The target is a SecDF P1 head subdomain domain-containing protein from Rhodobacterales.

Target sequence: MTIRAALFTLLWSTTALANEAATVLFVSGPSRQLNFAQGDVLELHLSESGGQAEVFVRLGEPARDALADLTRLSVGQVIDIGFCDHIFTSPVVHASIDSGTFVITGTTVQRAEALRALWHGRTGCDELAPEIFELEAR

Starting nanobody, numbered sequentially along its chain: QVKLEESGGGLVQAGGSLRLSCAASGRTFSIFMMGWFRQTPGKERELVAAIFDSDDFIHYADSVKGRFTISRDNAKSTVYLQMNSLKPEDTAVYYCAALIKGSDDWYWGPGTQVTVSS

Computed backbone of the complex, before any changes:
Amino acid sequence: MTIRAALFTLLWSTTALANEAATVLFVSGPSRQLNFAQGDVLELHLSESGGQAEVFVRLGEPARDALADLTRLSVGQVIDIGFCDHIFTSPVVHASIDSGTFVITGTTVQRAEALRALWHGRTGCDELAPEIFELEAR
Amino acid sequence: QVKLEESGGGLVQAGGSLRLSCAASGRTFSIFMMGWFRQTPGKERELVAAIFDSDDFIHYADSVKGRFTISRDNAKSTVYLQMNSLKPEDTAVYYCAALIKGSDDWYWGPGTQVTVSS
Repeated sequence: MTIRAALFTLLWSTTALANEAATVLFVSGPSRQLNFAQGDVLELHLSESGGQAEVFVRLGEPARDALADLTRLSVGQVIDIGFCDHIFTSPVVHASIDSGTFVITGTTVQRAEALRALWHGRTGCDELAPEIFELEAR
Repeated sequence: QVKLEESGGGLVQAGGSLRLSCAASGRTFSIFMMGWFRQTPGKERELVAAIFDSDDFIHYADSVKGRFTISRDNAKSTVYLQMNSLKPEDTAVYYCAALIKGSDDWYWGPGTQVTVSS
């Protein structure tokens, strides 16, 4: 029953795995990690502030509910927020994020621009210069 | 199009207060977020506070938390910045800014000067 269906699923799954470059953002808590794809992010905007960047994010469903659950379970603990396997920031969760809206602060303009390009589908994680992840946010 | 106009800037002694207003006109229903930025000569513009259109989500820069309060009056399409316990380092041109739904670009007001004397 399952061998031929599994082979068909594997080929389809391999094609789906090739879409990992569309992953925009991850949020990692003590119990799980959430990966948000391009379609999970409804709004992504950046601004420059004091030589650093802010990234404003709004998530849609089901990502909004997933973040609310993760942050509710993580109150008083650190979560990691990043992209392309690199951490932007590791804030302490003071309350659940129920709106799906949040701001990433204290990052470099280069990383924020890379994240925006990734969200627009203009680049992939394998195309980014590794040096952008080595810059110090001031 | 959206047009922004700030008011309420001026000269104040340290420890004092000011309230800035930003009136939005035009296609205000399309605004996703409004905020306040500030800039001193020779420095990059910095975010002070922001408020989102549908969630009432509010963000403050660390340097102003507990001293500044952003609020919105949707009936007037107006955003306010109440600035308390002002310090000389708060001296800057303050800009109102808006993001339009689906846009990558900020729309800016002309700015209002705030000067805090020691």

Every structure and effect on binding here is a computed estimate, plausible perhaps, but never measured.

Is A50L together with D53Q, both in CDR2, bad news for binding? Yes, predicted binding falls. The binder's A50 grazes target F56, and its D53 forms a salt bridge with target R58. The mutant has no reliable pose, so crowding by leucine and loss of the charge both remain suspects.

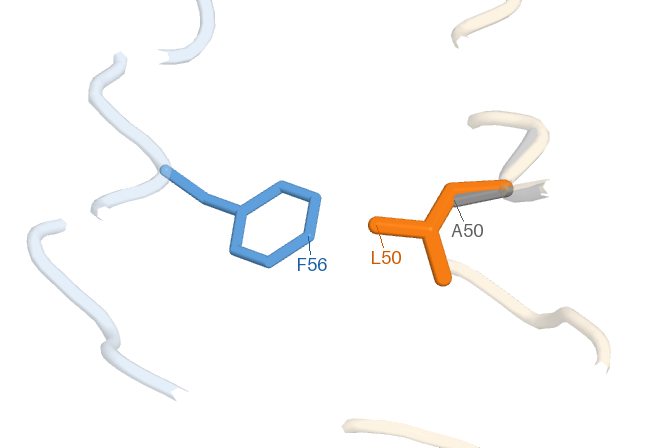
A50L is overlaid on the earlier pose beside target F56, with the old side chain gray, the new one orange and target residues blue. The close-ups each come from a single predicted structure, whose polar contacts are dashed; the description keeps to bonds found in a majority of the models.

Is the CDR3 mutant L99R likely to gain or lose affinity? It is predicted to lose. The binder's L99 rests against target H45, whereas the arginine version cannot be placed with confidence. A long, charged side chain may fit poorly against that ring.

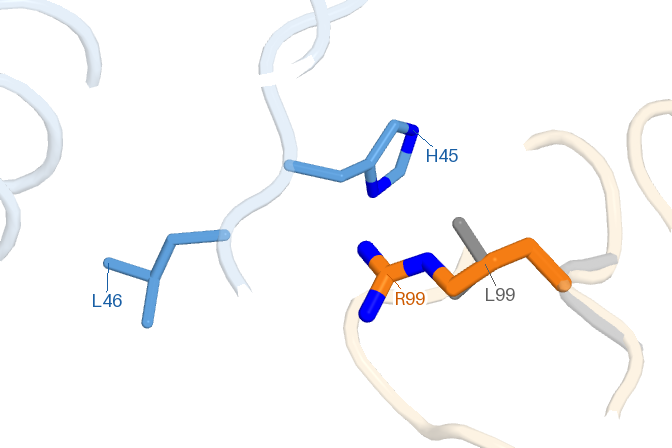
L99R is laid onto the earlier pose near target H45 and L46.

Is D104P, in CDR3, stronger or weaker than the current lead, still the starting design? Weaker, by prediction. The aspartate lightly brushes target L44, H45, R116 and H120, and with proline the pose becomes uncertain. Proline restricts the backbone and removes a negative charge near target R116, either of which could matter.

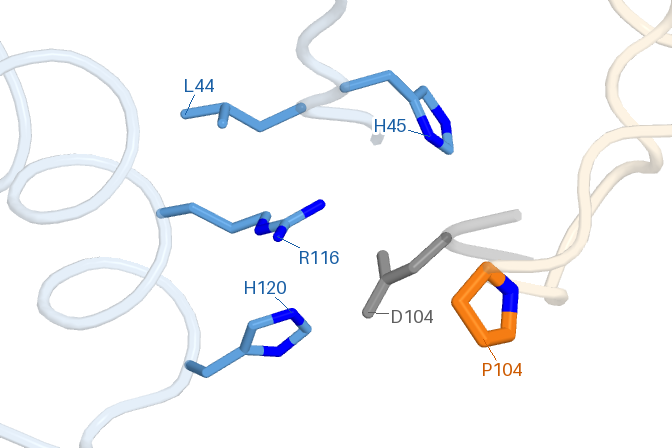
D104P appears in the earlier pose with target L44, H45, R116 and H120.

Does D104L spell trouble for binding? Yes, it is expected to bind less well. Those same light contacts give way to an unsettled pose. Leucine leaves the backbone freer than proline does, which suggests that the aspartate itself is useful.

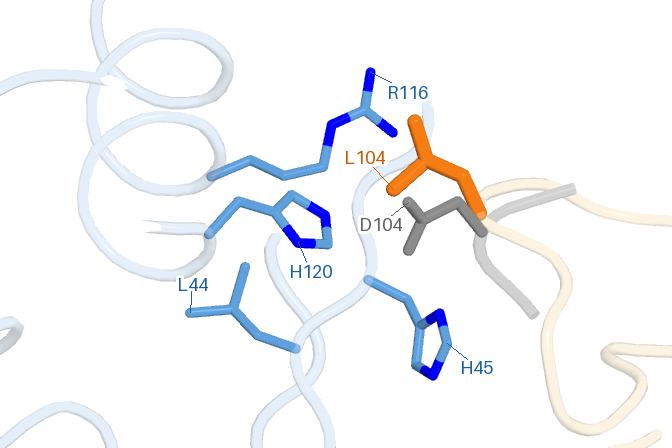
D104L is superimposed on the earlier pose beside target L44, H45, R116 and H120.

Should affinity rise or fall with H59I in CDR2? Neither; predicted affinity holds, and the substitution is not kept. The histidine lies against target V103, while isoleucine meets target E43 and F56 in a different binding pose. Similar outcomes can thus conceal different interfaces.

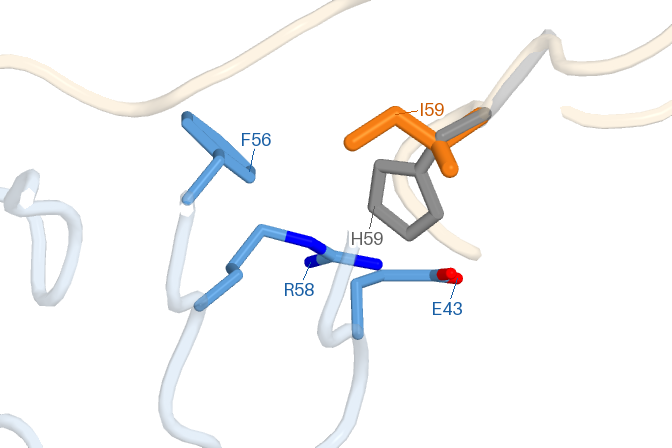
H59I is shown with target E43, F56 and R58, the old binder laid onto the new pose.

Do M33T in CDR1 and F57R in CDR2 make a stronger or weaker binder? A weaker one, as modelled. The binder's M33 touches target F56, and its F57 lies across target T101 and F102. No dependable pose emerges with the polar replacements. Lost hydrophobic contact is a plausible cause, though neither substitution can be singled out.

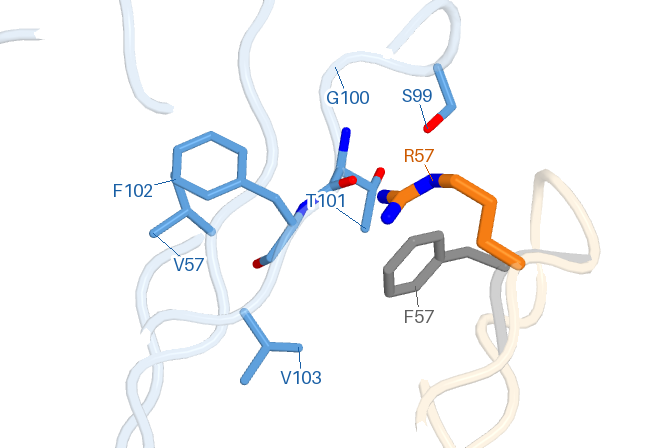
F57R is overlaid on the earlier pose with target V57, S99, G100, T101, F102 and V103.

Is S54G, in CDR2, bad news? No, the prediction is very good news, and this mutant becomes the current lead. Serine hydrogen-bonds to target R58, while glycine keeps no lasting contact. Yet hydrogen bonds appear elsewhere: from the binder's D53 backbone to target R58, its G102 backbone to target E43, and its D104 to target H45. Glycine may allow a turn that seats the loops better.

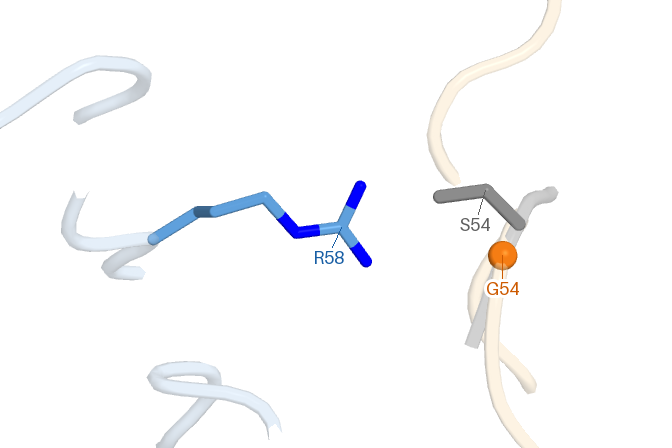
S54G is shown beside target R58.

Would F52Y, in CDR2, gain or lose affinity? It is predicted to lose a great deal. The phenylalanine nestles against target F56, T101 and V103, but the tyrosine mutant finds no convincing pose. This largely nonpolar patch may have no room or partner for an added hydroxyl.

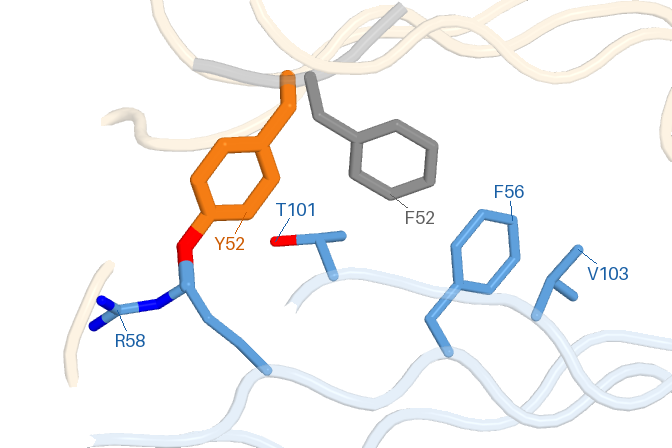
F52Y is drawn with target F56, R58, T101 and V103.

How does the CDR3 pair S103P and D104Y compare with the current lead? Its computed binding is far weaker, and its pose is unresolved. The binder's S103 backbone hydrogen-bonds to target H45, while its D104 bonds to that histidine and forms a salt bridge with target R116. Proline lacks a backbone NH and tyrosine lacks the charge, so either could disrupt this network.

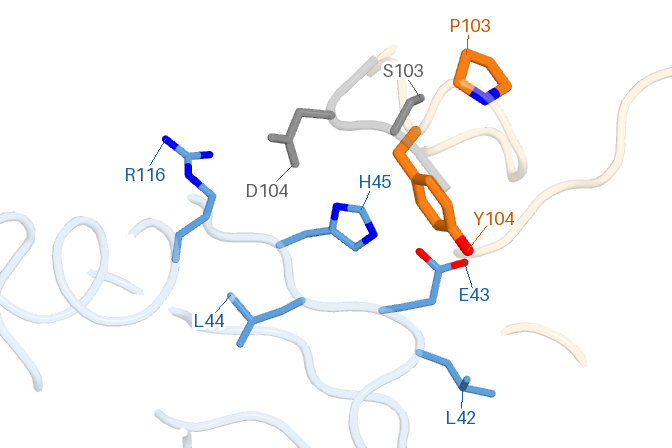
S103P and D104Y are laid onto the earlier pose near target L42, E43, L44, H45 and R116.

Does combining F57Y in CDR2 with G102P in CDR3 hurt binding? Yes, severely, according to the prediction. The binder's F57 covers target T101, F102 and V103, and its G102 backbone bonds to target E43. With no trustworthy pose for the mutant, a buried hydroxyl and a stiffened loop are both possible explanations.

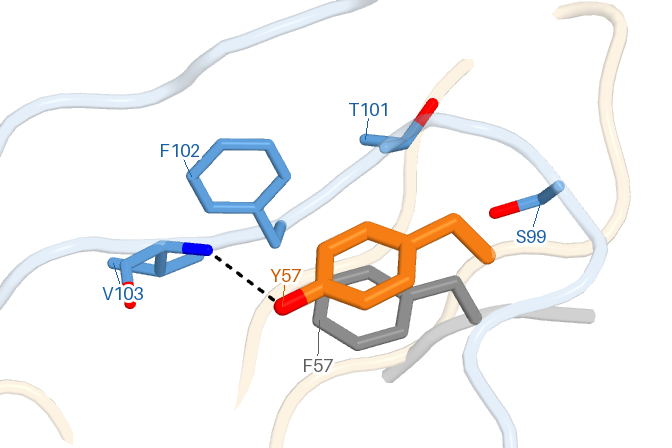
F57Y appears beside target S99, T101, F102 and V103.

Is affinity likely to go up or down with D55S in CDR2? It is expected to drop sharply. The aspartate forms a salt bridge with target R58 and touches target S99, whereas serine leaves the placement in doubt. A short, neutral side chain probably cannot replace that charge pairing.

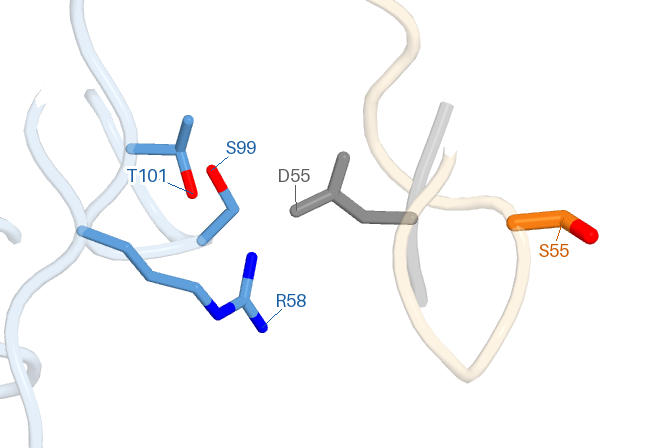
D55S is shown with target R58, S99 and T101.

Is L99T, in CDR3, stronger or weaker than the current lead? Stronger, as predicted binding goes, and it is carried forward with S54G. Threonine keeps leucine's contact with target H45. The binder's K101 now meets target E43, and its W106 touches target L46 and hydrogen-bonds to that residue's backbone, although its D104 gives up the bonds to target H45 and R116. Given the arginine result, a compact side chain may let CDR3 settle more comfortably.

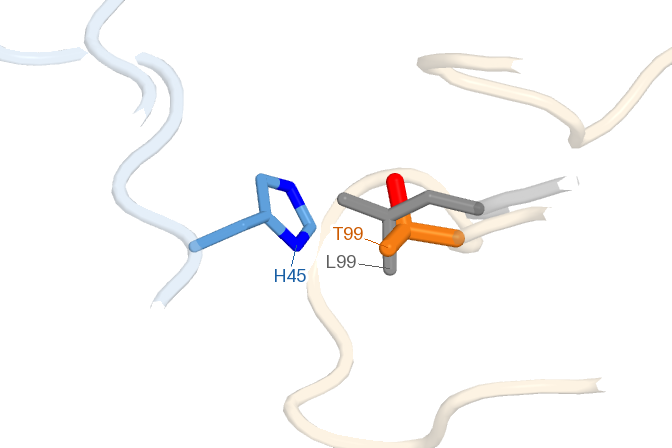
L99T is drawn next to target H45.

Are D53R in CDR2 and G102N in CDR3 bad news together? Yes, predicted binding suffers greatly. Binder position 53 loses its backbone hydrogen bond to target R58, and position 102 loses its own to target E43, which asparagine only skims. The binder's W106 also stops packing against target L46 and F56. New contacts, from binder A50 and H59 to target F56 and from binder D104 to target H120, do not compensate. Repulsion between arginines or loss of glycine's flexibility could be responsible.

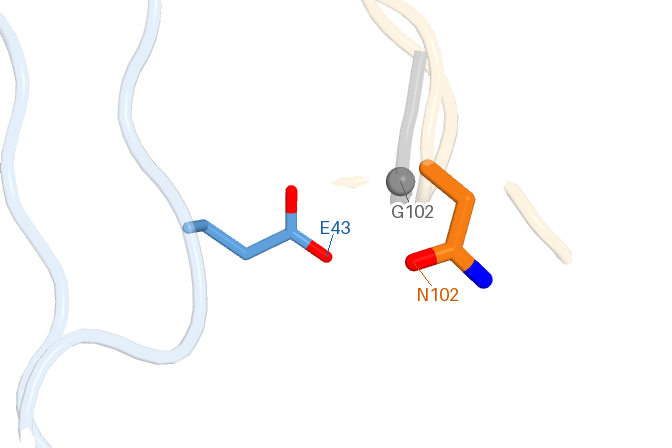
G102N is shown beside target E43.

Will F32Y in CDR1 with D55Y in CDR2 gain or lose affinity? A large loss is predicted, with no clear pose. The binder's F32 sits against target E43, H45 and R58, and its D55 pairs with that arginine. Losing the salt bridge would fit the D55S result, leaving the effect of F32Y unknown.

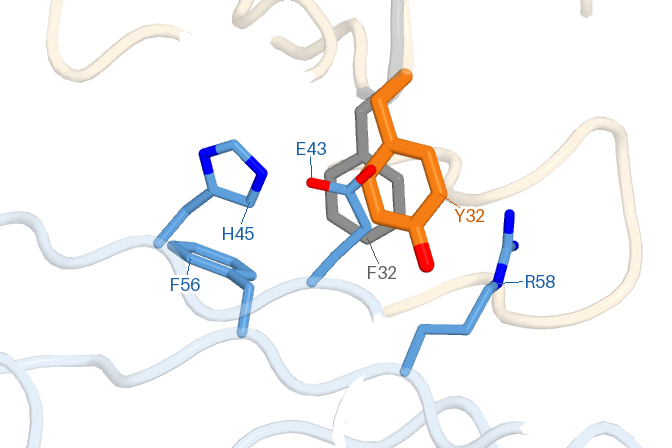
F32Y is overlaid on the earlier pose with target E43, H45, F56 and R58.

Does K101Y, in CDR3, make a stronger or weaker binder? Neither; it is modelled as about on par, and the current lead stays. Lysine and tyrosine both lean on target E43, which suggests that a positive charge is dispensable here.

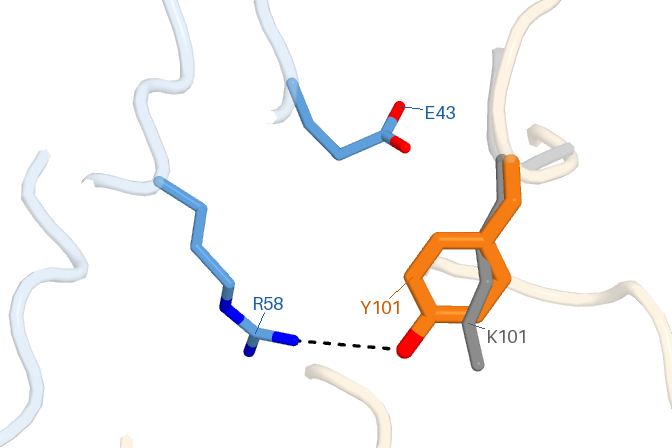
K101Y appears with target E43 and R58.

Is D104S harmful to binding? Yes, very harmful by prediction. In the current lead this aspartate hydrogen-bonds to target H120, and the serine mutant cannot be reliably positioned. As with proline and leucine, the missing carboxylate may be the problem; polarity alone seems insufficient.

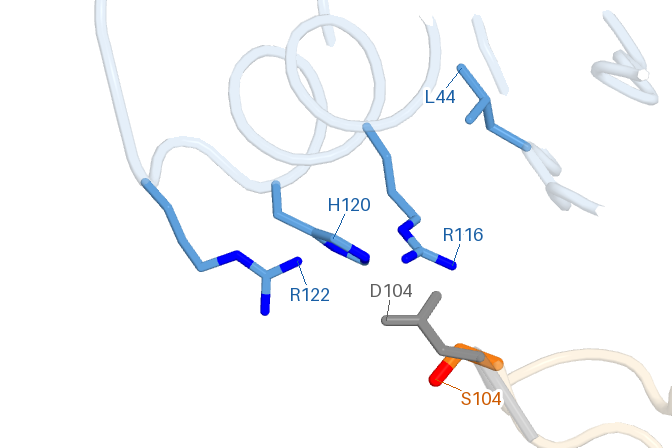
D104S is laid onto the earlier pose near target L44, R116, H120 and R122.

Is F52V combined with K101Y likely to gain or lose affinity? It is predicted to gain, and both substitutions are kept. Valine retains the contact with target T101 but gives up target F56 and V103, while tyrosine stays against target E43. The binder's A50 and F57 now press on target F56, and its D55 hydrogen-bonds to target S99, though its W106 loses packing with target L46 and F56. Since K101Y alone changes little, F52V probably drives the gain, at least in this pairing. A smaller residue at binder position 52 may let its neighbors close in, where tyrosine would crowd them.

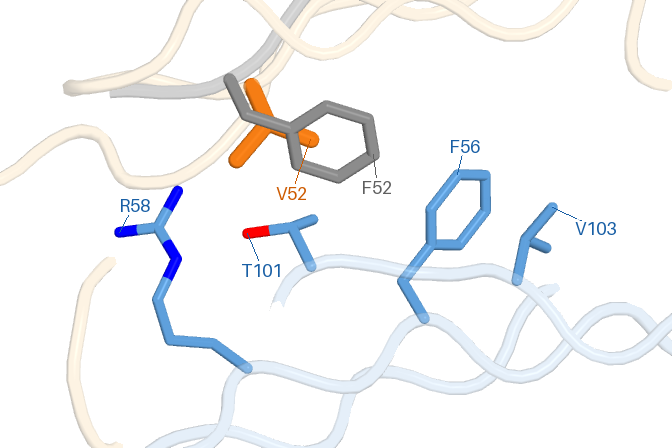
F52V is drawn with target F56, R58, T101 and V103.

Is M33T on its own stronger or weaker than the current lead? Far weaker, in the prediction. Methionine reaches target F56, and with threonine no credible pose remains. The shorter, more polar side chain probably cannot cover that aromatic ring.

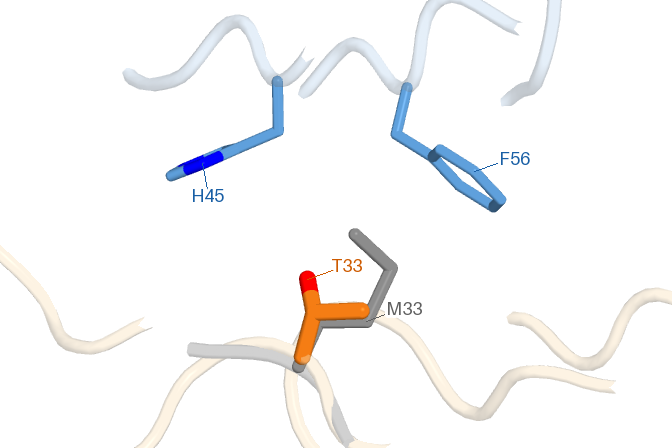
M33T is superimposed on the earlier pose beside target H45 and F56.

The best design overall carries F52V, S54G, L99T and K101Y. It is predicted to bind far better than the start, with a confidently modelled interface.

Final sequence: QVKLEESGGGLVQAGGSLRLSCAASGRTFSIFMMGWFRQTPGKERELVAAIVDGDDFIHYADSVKGRFTISRDNAKSTVYLQMNSLKPEDTAVYYCAATIYGSDDWYWGPGTQVTVSS

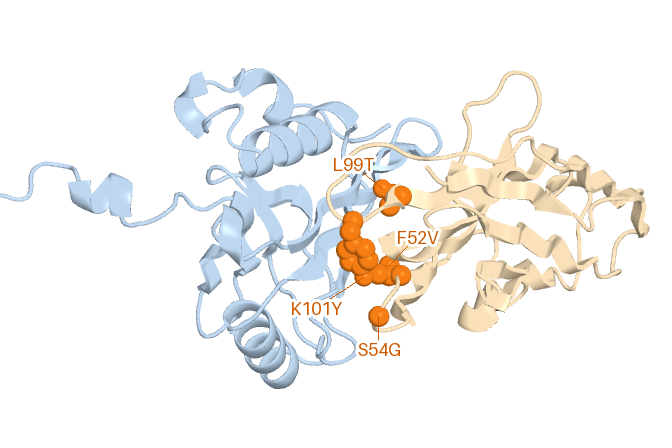
The whole final complex shows the target in pale blue, the binder in pale orange and the side chains that differ from the start as orange spheres.

The predictions favor a binder that covers the target's F56, T101 and V103 with mostly nonpolar side chains. Binder M33, L47, A50, F57 and H59 do this, alongside a compact valine at 52. Around that patch they favor aspartates at binder positions 55, facing target R58, and 104, facing target R116 and H120.

They also favor small residues in the binder's loops: glycine at 54, and threonine at 99, which in the final model hydrogen-bonds to target H45. Backbone hydrogen bonds from binder D53, G102 and S103 hold target R58, E43 and H45, respectively, with binder F32 resting against those same residues and binder W106 bonding to the backbone of target L46.

On the binder, the predictions argue against removing the acid at 55 or 104, shortening M33 to threonine, or placing tyrosine at 52 or arginine at 99. Proline at 102 to 104 also looks risky, although only 104 is tested alone.